Student: A glutamine flanked by lysines stands out on a helix of our target, the bacterial small ribosomal subunit protein bS16. The binder is a nanobody, numbered sequentially along its chain.

Target: MGVRIRLRRAGKTNAPFYQIIVADARAPRDGKFIEKLGYYDPRNENLHIKMDRLQEWVKKGAQLSNPVKVLVKRWQKEKGETSKEEVRNDEGTD

Starting binder: QVQLVESGGGLVQAEGSLRLSCLVSGDVDIFYTAGWYRQAPGKQREFVARIDFLGDLNYADSVRGRFTISKDNSKKTLYLQMGSLQPEDTAVYYCRLISLGIYWGQGTQVTVSS

Predicted structure:
Amino acid sequence: MGVRIRLRRAGKTNAPFYQIIVADARAPRDGKFIEKLGYYDPRNENLHIKMDRLQEWVKKGAQLSNPVKVLVKRWQKEKGETSKEEVRNDEGTD
Amino acid sequence: QVQLVESGGGLVQAEGSLRLSCLVSGDVDIFYTAGWYRQAPGKQREFVARIDFLGDLNYADSVRGRFTISKDNSKKTLYLQMGSLQPEDTAVYYCRLISLGIYWGQGTQVTVSS
């Protein structure tokens, strides 16, 4: 019996909004979930992830869905590009 | 919490090879992005290579085909295999890891002589 971290669609048909949730792998896609970890709004590309909570679930064996893997990769890239501790010479070489 | 220690630098002749290691200690989760950067004297620090938590690799154009990044999760070690080294590769090489935070090592000097 597995736990998955996946997207849950919210909002209207013509204005989709996605929640990043922890759920039992057998749960229906629009059913109950254990915890909300964040969201992704494709209209303005806003992304928010409670990465400390996500990492704790993965340590307990939760599996990321492919869409969530993509969002986590984006989150890490954005964090590496916008950190005030990062020197400017990292830009433009990616 | 997370500490990075680079090693394996040194003096090598042009066309030579060198393998850098970055030992990662502390509570590092299985999903992190790690990479190598370098800074030559008087120049800005520049990207060299990166491996993300999905295993996807990225290289700067100046090193593609000559350098190989890899990791050994059992040893918590990131590697940079450098081949066909040229004097222009002379720099301090830094390991970087991104997880909940951003972590840098103190660097290891690589010097390539003609």
């Amino acid at each position: 019996m597995g736990v998955r971290i996946r997207l849950r669609r919210a909002g209207k048909t013509n204005a989709p909004f996605y929640q990043i949730i922890v759920a039992d792998a057998r749960a229906p896609r629009d059913g109950k979930f254990i915890e909300k970890l964040g969201y992704y709004d494709p209209r303005n590309e806003n992304l928010h992830i409670k990465m400390d909570r996500l990492q704790e679930w993965v340590k307990k064996g939760a599996q990321l869905s492919n869409p969530v893997k993509v969002l986590v990769k984006r989150w890490q890239k954005e964090k590496g590009e916008t950190s005030k501790e990062e020197v400017r010479n990292d830009e433009g070489t990616d | 919490q997370v500490q990075l220690v680079e090693s394996g630098g040194g003096l090598v002749q042009a066309e030579g090879s060198l393998r850098l290691s970055c030992l990662v200690s502390g509570d590092v989760d299985i999903f992190y992005t790690a990479g190598w950067y370098r800074q030559a004297p008087g120049k800005q620090r520049e990207f060299v290579a990166r491996i993300d938590f999905l295993g996807d690799l990225n290289y700067a154009d100046s090193v593609r085909g000559r350098f190989t990044i890899s990791k050994d999760n059992s040893k918590k070690t990131l590697y940079l295999q450098m081949g066909s080294l040229q004097p222009e590769d002379t720099a301090v090489y830094y390991c970087r890891l991104i997880s909940l935070g951003i972590y840098w090592g103190q660097g290891t000097q690589v010097t390539v002589s003609s």

Tutor: That is the target's Gln76. Initially, the binder's CDR1 lies against it and Gln55, CDR2 near Lys73, and CDR3 near Met51 and Lys79. Every structure here, and every gain, loss or tie, is a computational estimate.

Student: For the first trial, is I98V favourable for binding?

Tutor: It is predicted to be neutral. In CDR3, Ile98 rests against the target's Lys79, and the shorter valine keeps that contact while adding Gly80. The binder's Ile30 and Phe31 also gain contacts with the target's Gln55, but the starting design remains the current lead.

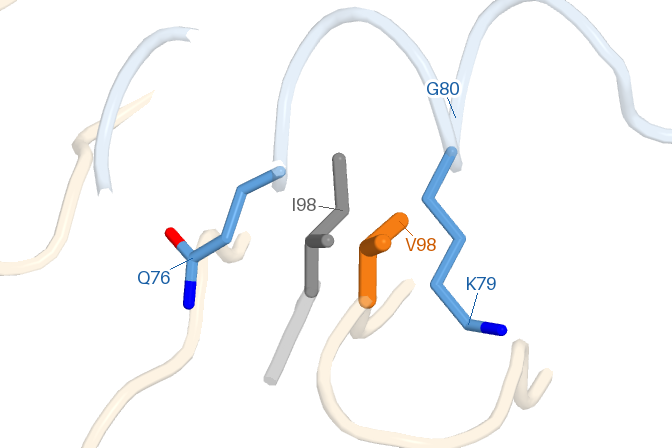
I98V with target Gln76, Lys79 and Gly80; close-ups show old side chains gray, new ones orange and target residues blue. Dashes in these pictures mark polar contacts in a single prediction; the text follows the consensus of the predictions, so the two can differ.

Student: What does L54V/L100E do to affinity?

Tutor: It reduces predicted affinity. The binder's Leu54, in CDR2, touches the target's Lys69. Its Leu100, in CDR3, lies against the target's Met51 and Asp52, with a backbone hydrogen bond to Lys79. The variant cannot be placed reliably. Glutamate might be repelled by that aspartate, but either mutation could be responsible.

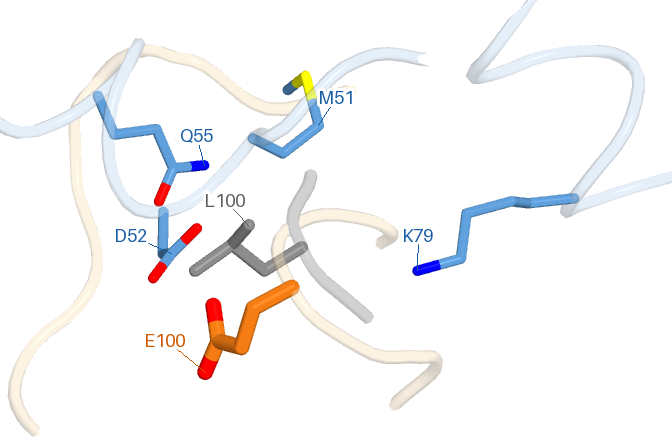
L100E with target Met51, Asp52, Gln55 and Lys79.

Student: Is D29S worth making?

Tutor: Not for binding; no change is expected. Asp29, in CDR1, leans on the target's Gln55. Serine keeps that contact and adds a hydrogen bond, which may be worth little if it merely replaces one to water.

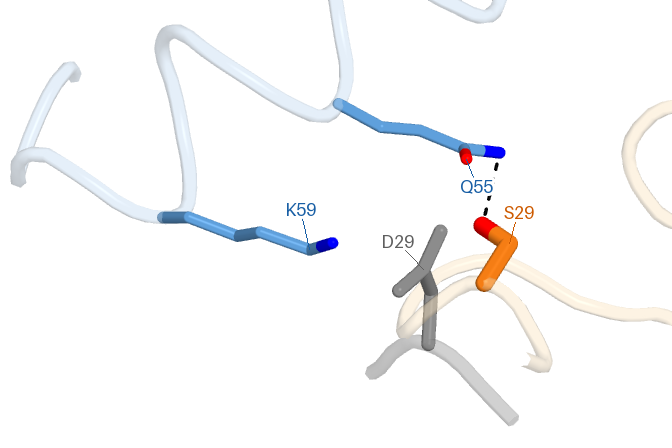
D29S with target Gln55 and Lys59.

Student: Would G101Y lose grip on the target?

Tutor: No, its modelled grip stays the same. Gly101 in CDR3 only grazes the target's Lys79, and so does tyrosine. The large ring apparently finds little surface to cover.

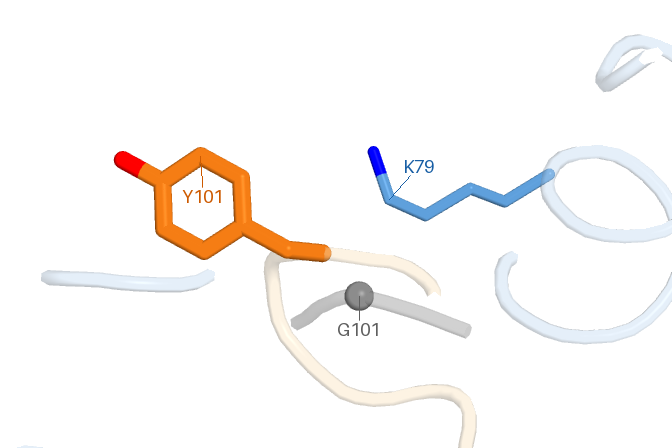
G101Y with target Lys79.

Student: Does D29E hold the target more firmly than the current lead does?

Tutor: No, about as firmly, by prediction. Glutamate carries the same charge one carbon farther out, yet simply rests on the target's Gln55 as aspartate does.

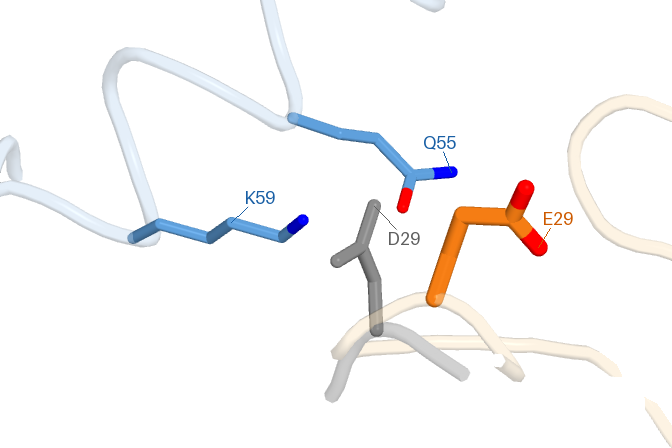
D29E with target Gln55 and Lys59.

Student: Does Y32P/F53I improve, impair or maintain binding?

Tutor: It is expected to impair it. Tyr32 in CDR1 only brushes the target's Gln76, whereas Phe53 in CDR2 spreads across Lys69, Val72, Lys73 and Gln76. No dependable pose emerges for the variant. Isoleucine may cover those side chains less well than a flat ring, or proline may distort CDR1.

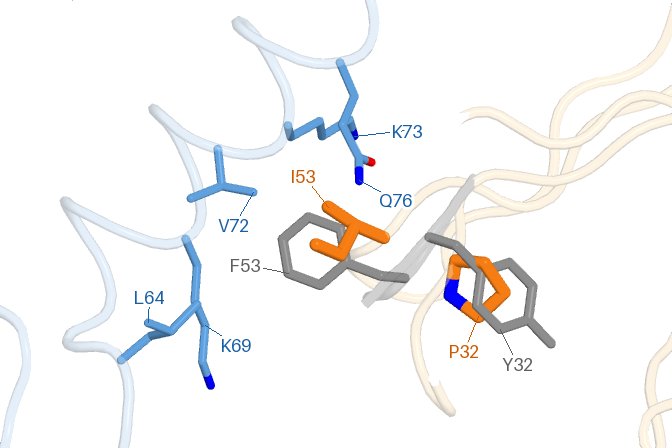
Y32P/F53I laid onto the earlier pose, with target Lys69, Val72, Lys73 and Gln76.

Student: Is F31E/Y32Q a favourable change?

Tutor: No, it is predicted to be strongly unfavourable. Phe31, in CDR1, nestles against the target's Leu54, Gln55 and Val58, and its backbone hydrogen-bonds to Gln76. The variant's position is uncertain. Burying a charge in that largely hydrophobic patch would plausibly be costly, though the loss of the binder's Tyr32 may contribute.

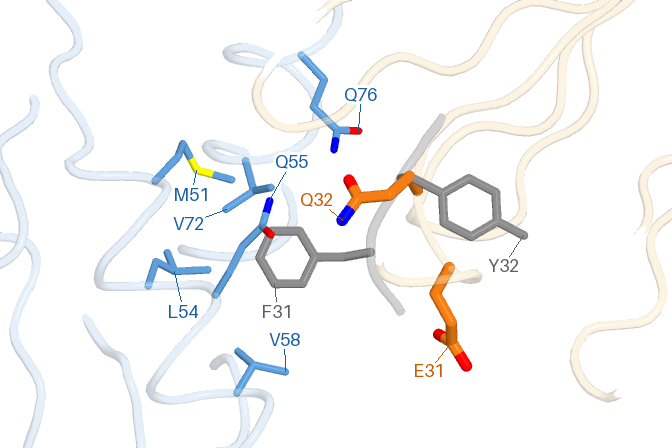
F31E/Y32Q laid onto the earlier pose, with target Leu54, Gln55, Val58 and Gln76.

Student: How does I30V affect affinity?

Tutor: It leaves computed affinity about where it is. Ile30, in CDR1, touches the target's Val58. Valine preserves that hydrophobic contact and adds Lys59, while the binder's backbone at positions 30 and 31 gains hydrogen bonds to Gln55. Those additions bring no evident benefit.

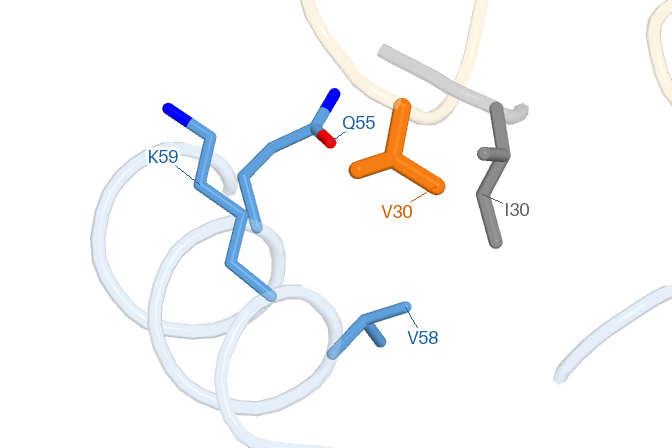
I30V with target Gln55, Val58 and Lys59.

Student: Would D29G be worthwhile?

Tutor: Not for binding, which is predicted to hold steady. Glycine gives up most of aspartate's contact with the target's Gln55. Since serine and glutamate also tie, this side chain seems to contribute little.

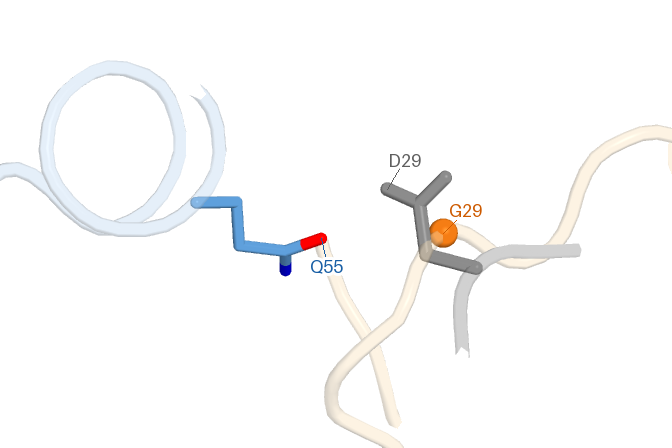
D29G near target Gln55, with the old binder laid onto the new pose.

Student: Would F53L/L100M loosen the grip?

Tutor: Yes, the modelled grip loosens. The binder loses its ring beside the target's Val72 and Lys73, and its branched leucine beside Met51. Both replacements are hydrophobic, so shape may matter, but there is no trustworthy pose and the two effects cannot be separated.

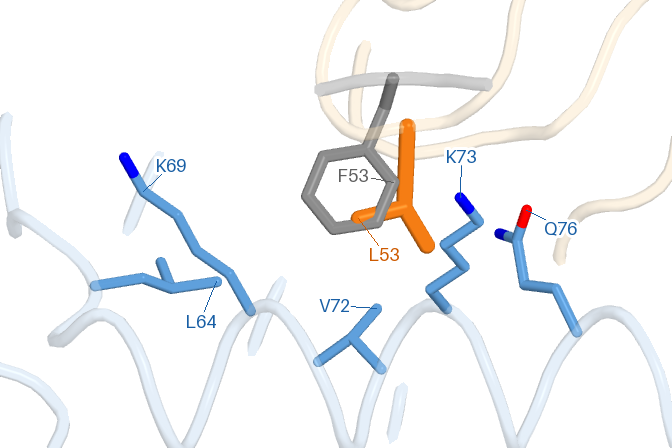
F53L with target Leu64, Lys69, Val72, Lys73 and Gln76.

Student: Does L100G bind more firmly than the current lead?

Tutor: No, less firmly, the prediction says, and its placement is unclear. Glycine has no side chain to set against the target's Met51 and Asp52, and it may also make CDR3 too flexible.

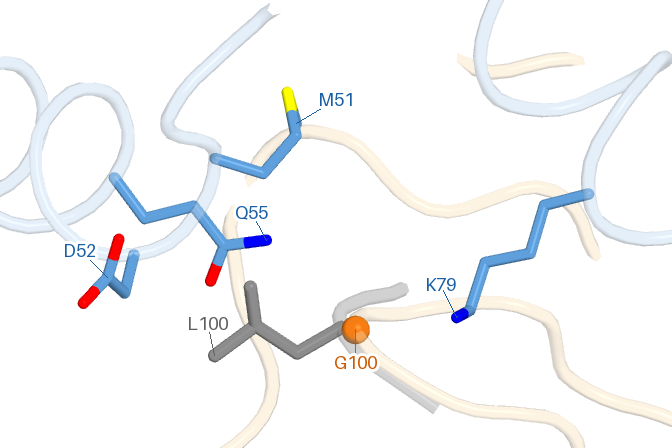
L100G laid onto the earlier pose, with target Met51, Asp52, Gln55 and Lys79.

Student: What is the estimate for F53L/D56G?

Tutor: It likely impairs binding, going by the model. In CDR2, the binder's Asp56 and Asp52 both form salt bridges with the target's Lys73. This variant removes one of those charges along with the Phe53 ring, and yields no reliable pose. Either loss could explain the decline.

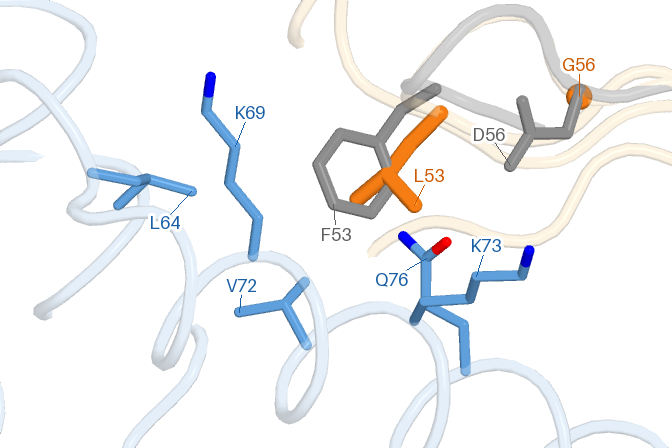
F53L/D56G laid onto the earlier pose, with target Lys69, Val72, Lys73 and Gln76.

Student: Is F31L/I98V favourable?

Tutor: Yes, it is predicted to be strongly favourable, and it becomes the current lead. Leu31 loses phenylalanine's contact with the target's Leu54 but stays against Gln55 and Val58, and its backbone now hydrogen-bonds to both Gln55 and Gln76. Val98 touches Gln76 as well as Lys79, and the binder's Thr33 gains a backbone hydrogen bond to Gln76.

Smaller hydrophobic side chains may let the loops settle closer. I98V alone is neutral, which points toward F31L, although leucine may need the valine alongside it.

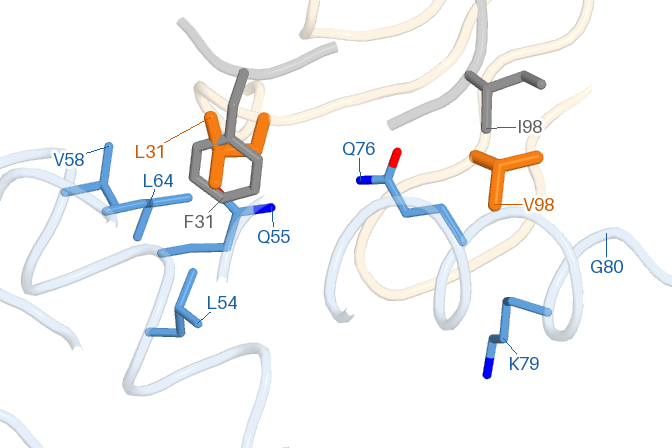
F31L/I98V with target Leu54, Gln55, Val58, Gln76 and Lys79.

Student: With both carried forward, what does F53P do to affinity?

Tutor: It lowers predicted affinity. In the current lead, Phe53 covers the target's Lys69, Val72 and Lys73; proline reaches only Lys73. The binder's Leu54 picks up the target's Val70, apparently too little compensation. This single mutation supports the idea that the ring's broad coverage matters.

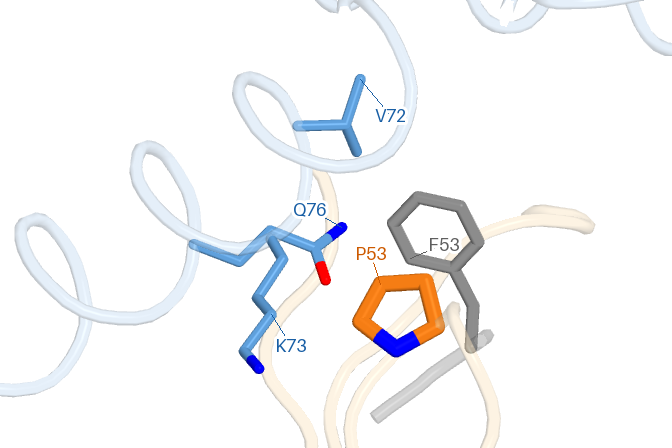
F53P near target Val72, Lys73 and Gln76, with the old binder laid onto the new pose.

Student: Is L100S worth a trial?

Tutor: Probably, yes. A gain in binding is predicted, and it becomes the current lead. Serine still touches the target's Met51 and Asp52. The backbone hydrogen bond to Lys79 goes, but the binder's Val98 and Ser99 gain backbone hydrogen bonds to Gln76. Perhaps a small side chain lets CDR3 shift while keeping contact that glycine cannot supply, though L100G belongs to a different lead.

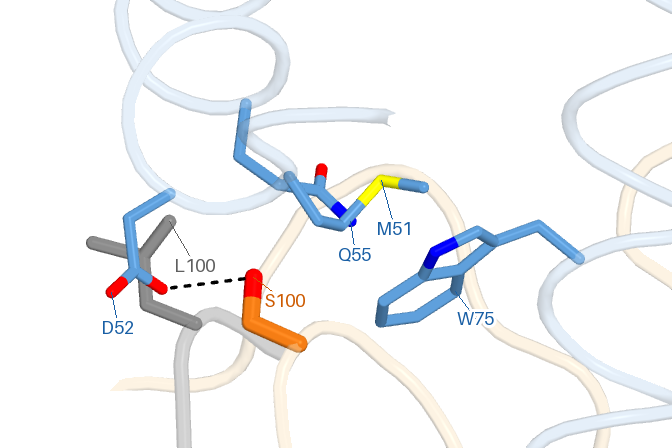
L100S with target Met51, Asp52, Gln55 and Trp75.

Student: Would T33N lose grip?

Tutor: Yes, the modelled grip loosens greatly. Thr33, in CDR1, sits against the target's Gln76 and hydrogen-bonds to it through both side chain and backbone. With asparagine, no credible pose is found. It is also polar, but its longer amide may not suit the geometry of threonine's hydroxyl.

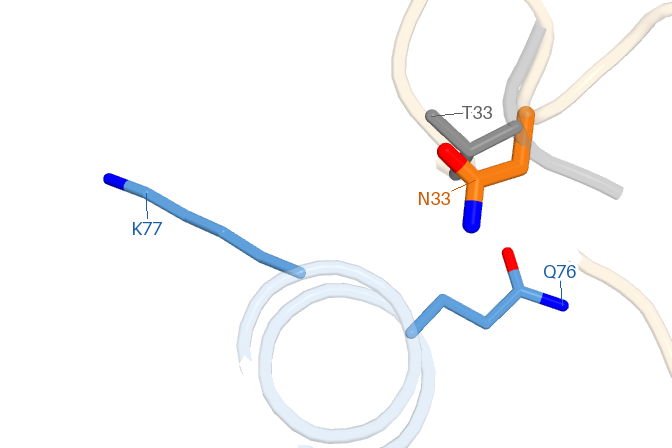
T33N laid onto the earlier pose, with target Gln76 and Lys77.

Student: Which design is best overall?

Tutor: The one carrying F31L/I98V/L100S. It is predicted to bind far better than the starting design, with a confidently modelled interface.

Final binder: QVQLVESGGGLVQAEGSLRLSCLVSGDVDILYTAGWYRQAPGKQREFVARIDFLGDLNYADSVRGRFTISKDNSKKTLYLQMGSLQPEDTAVYYCRLVSSGIYWGQGTQVTVSS

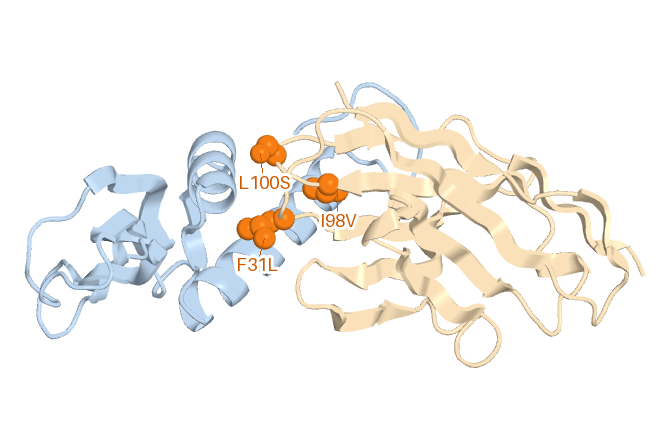
The final complex, with the target pale blue, the binder pale orange and side chains that differ from the start as orange spheres.

Student: So what does this target want from a binder?

Tutor: The predictions favour surrounding its Gln76 with hydrogen bonds, from the binder's Thr33 and the backbone at positions 31, 98 and 99. They favour hydrophobic leucine at 31 against the target's Val58, together with valine at 98; phenylalanine at 53 across Lys69, Val72 and Lys73; and small serine at 100 beside Met51. The binder's Asp52 and Asp56 pair with the target's Lys73, though neither is tested alone.

Binder positions 29, 30 and 101 tolerate the substitutions tried. The predictions argue against asparagine at 33, proline at 53 and glycine at 100 and, less certainly because they come from paired mutations, against aliphatic replacements at 53 and negative charge at 31 or 100.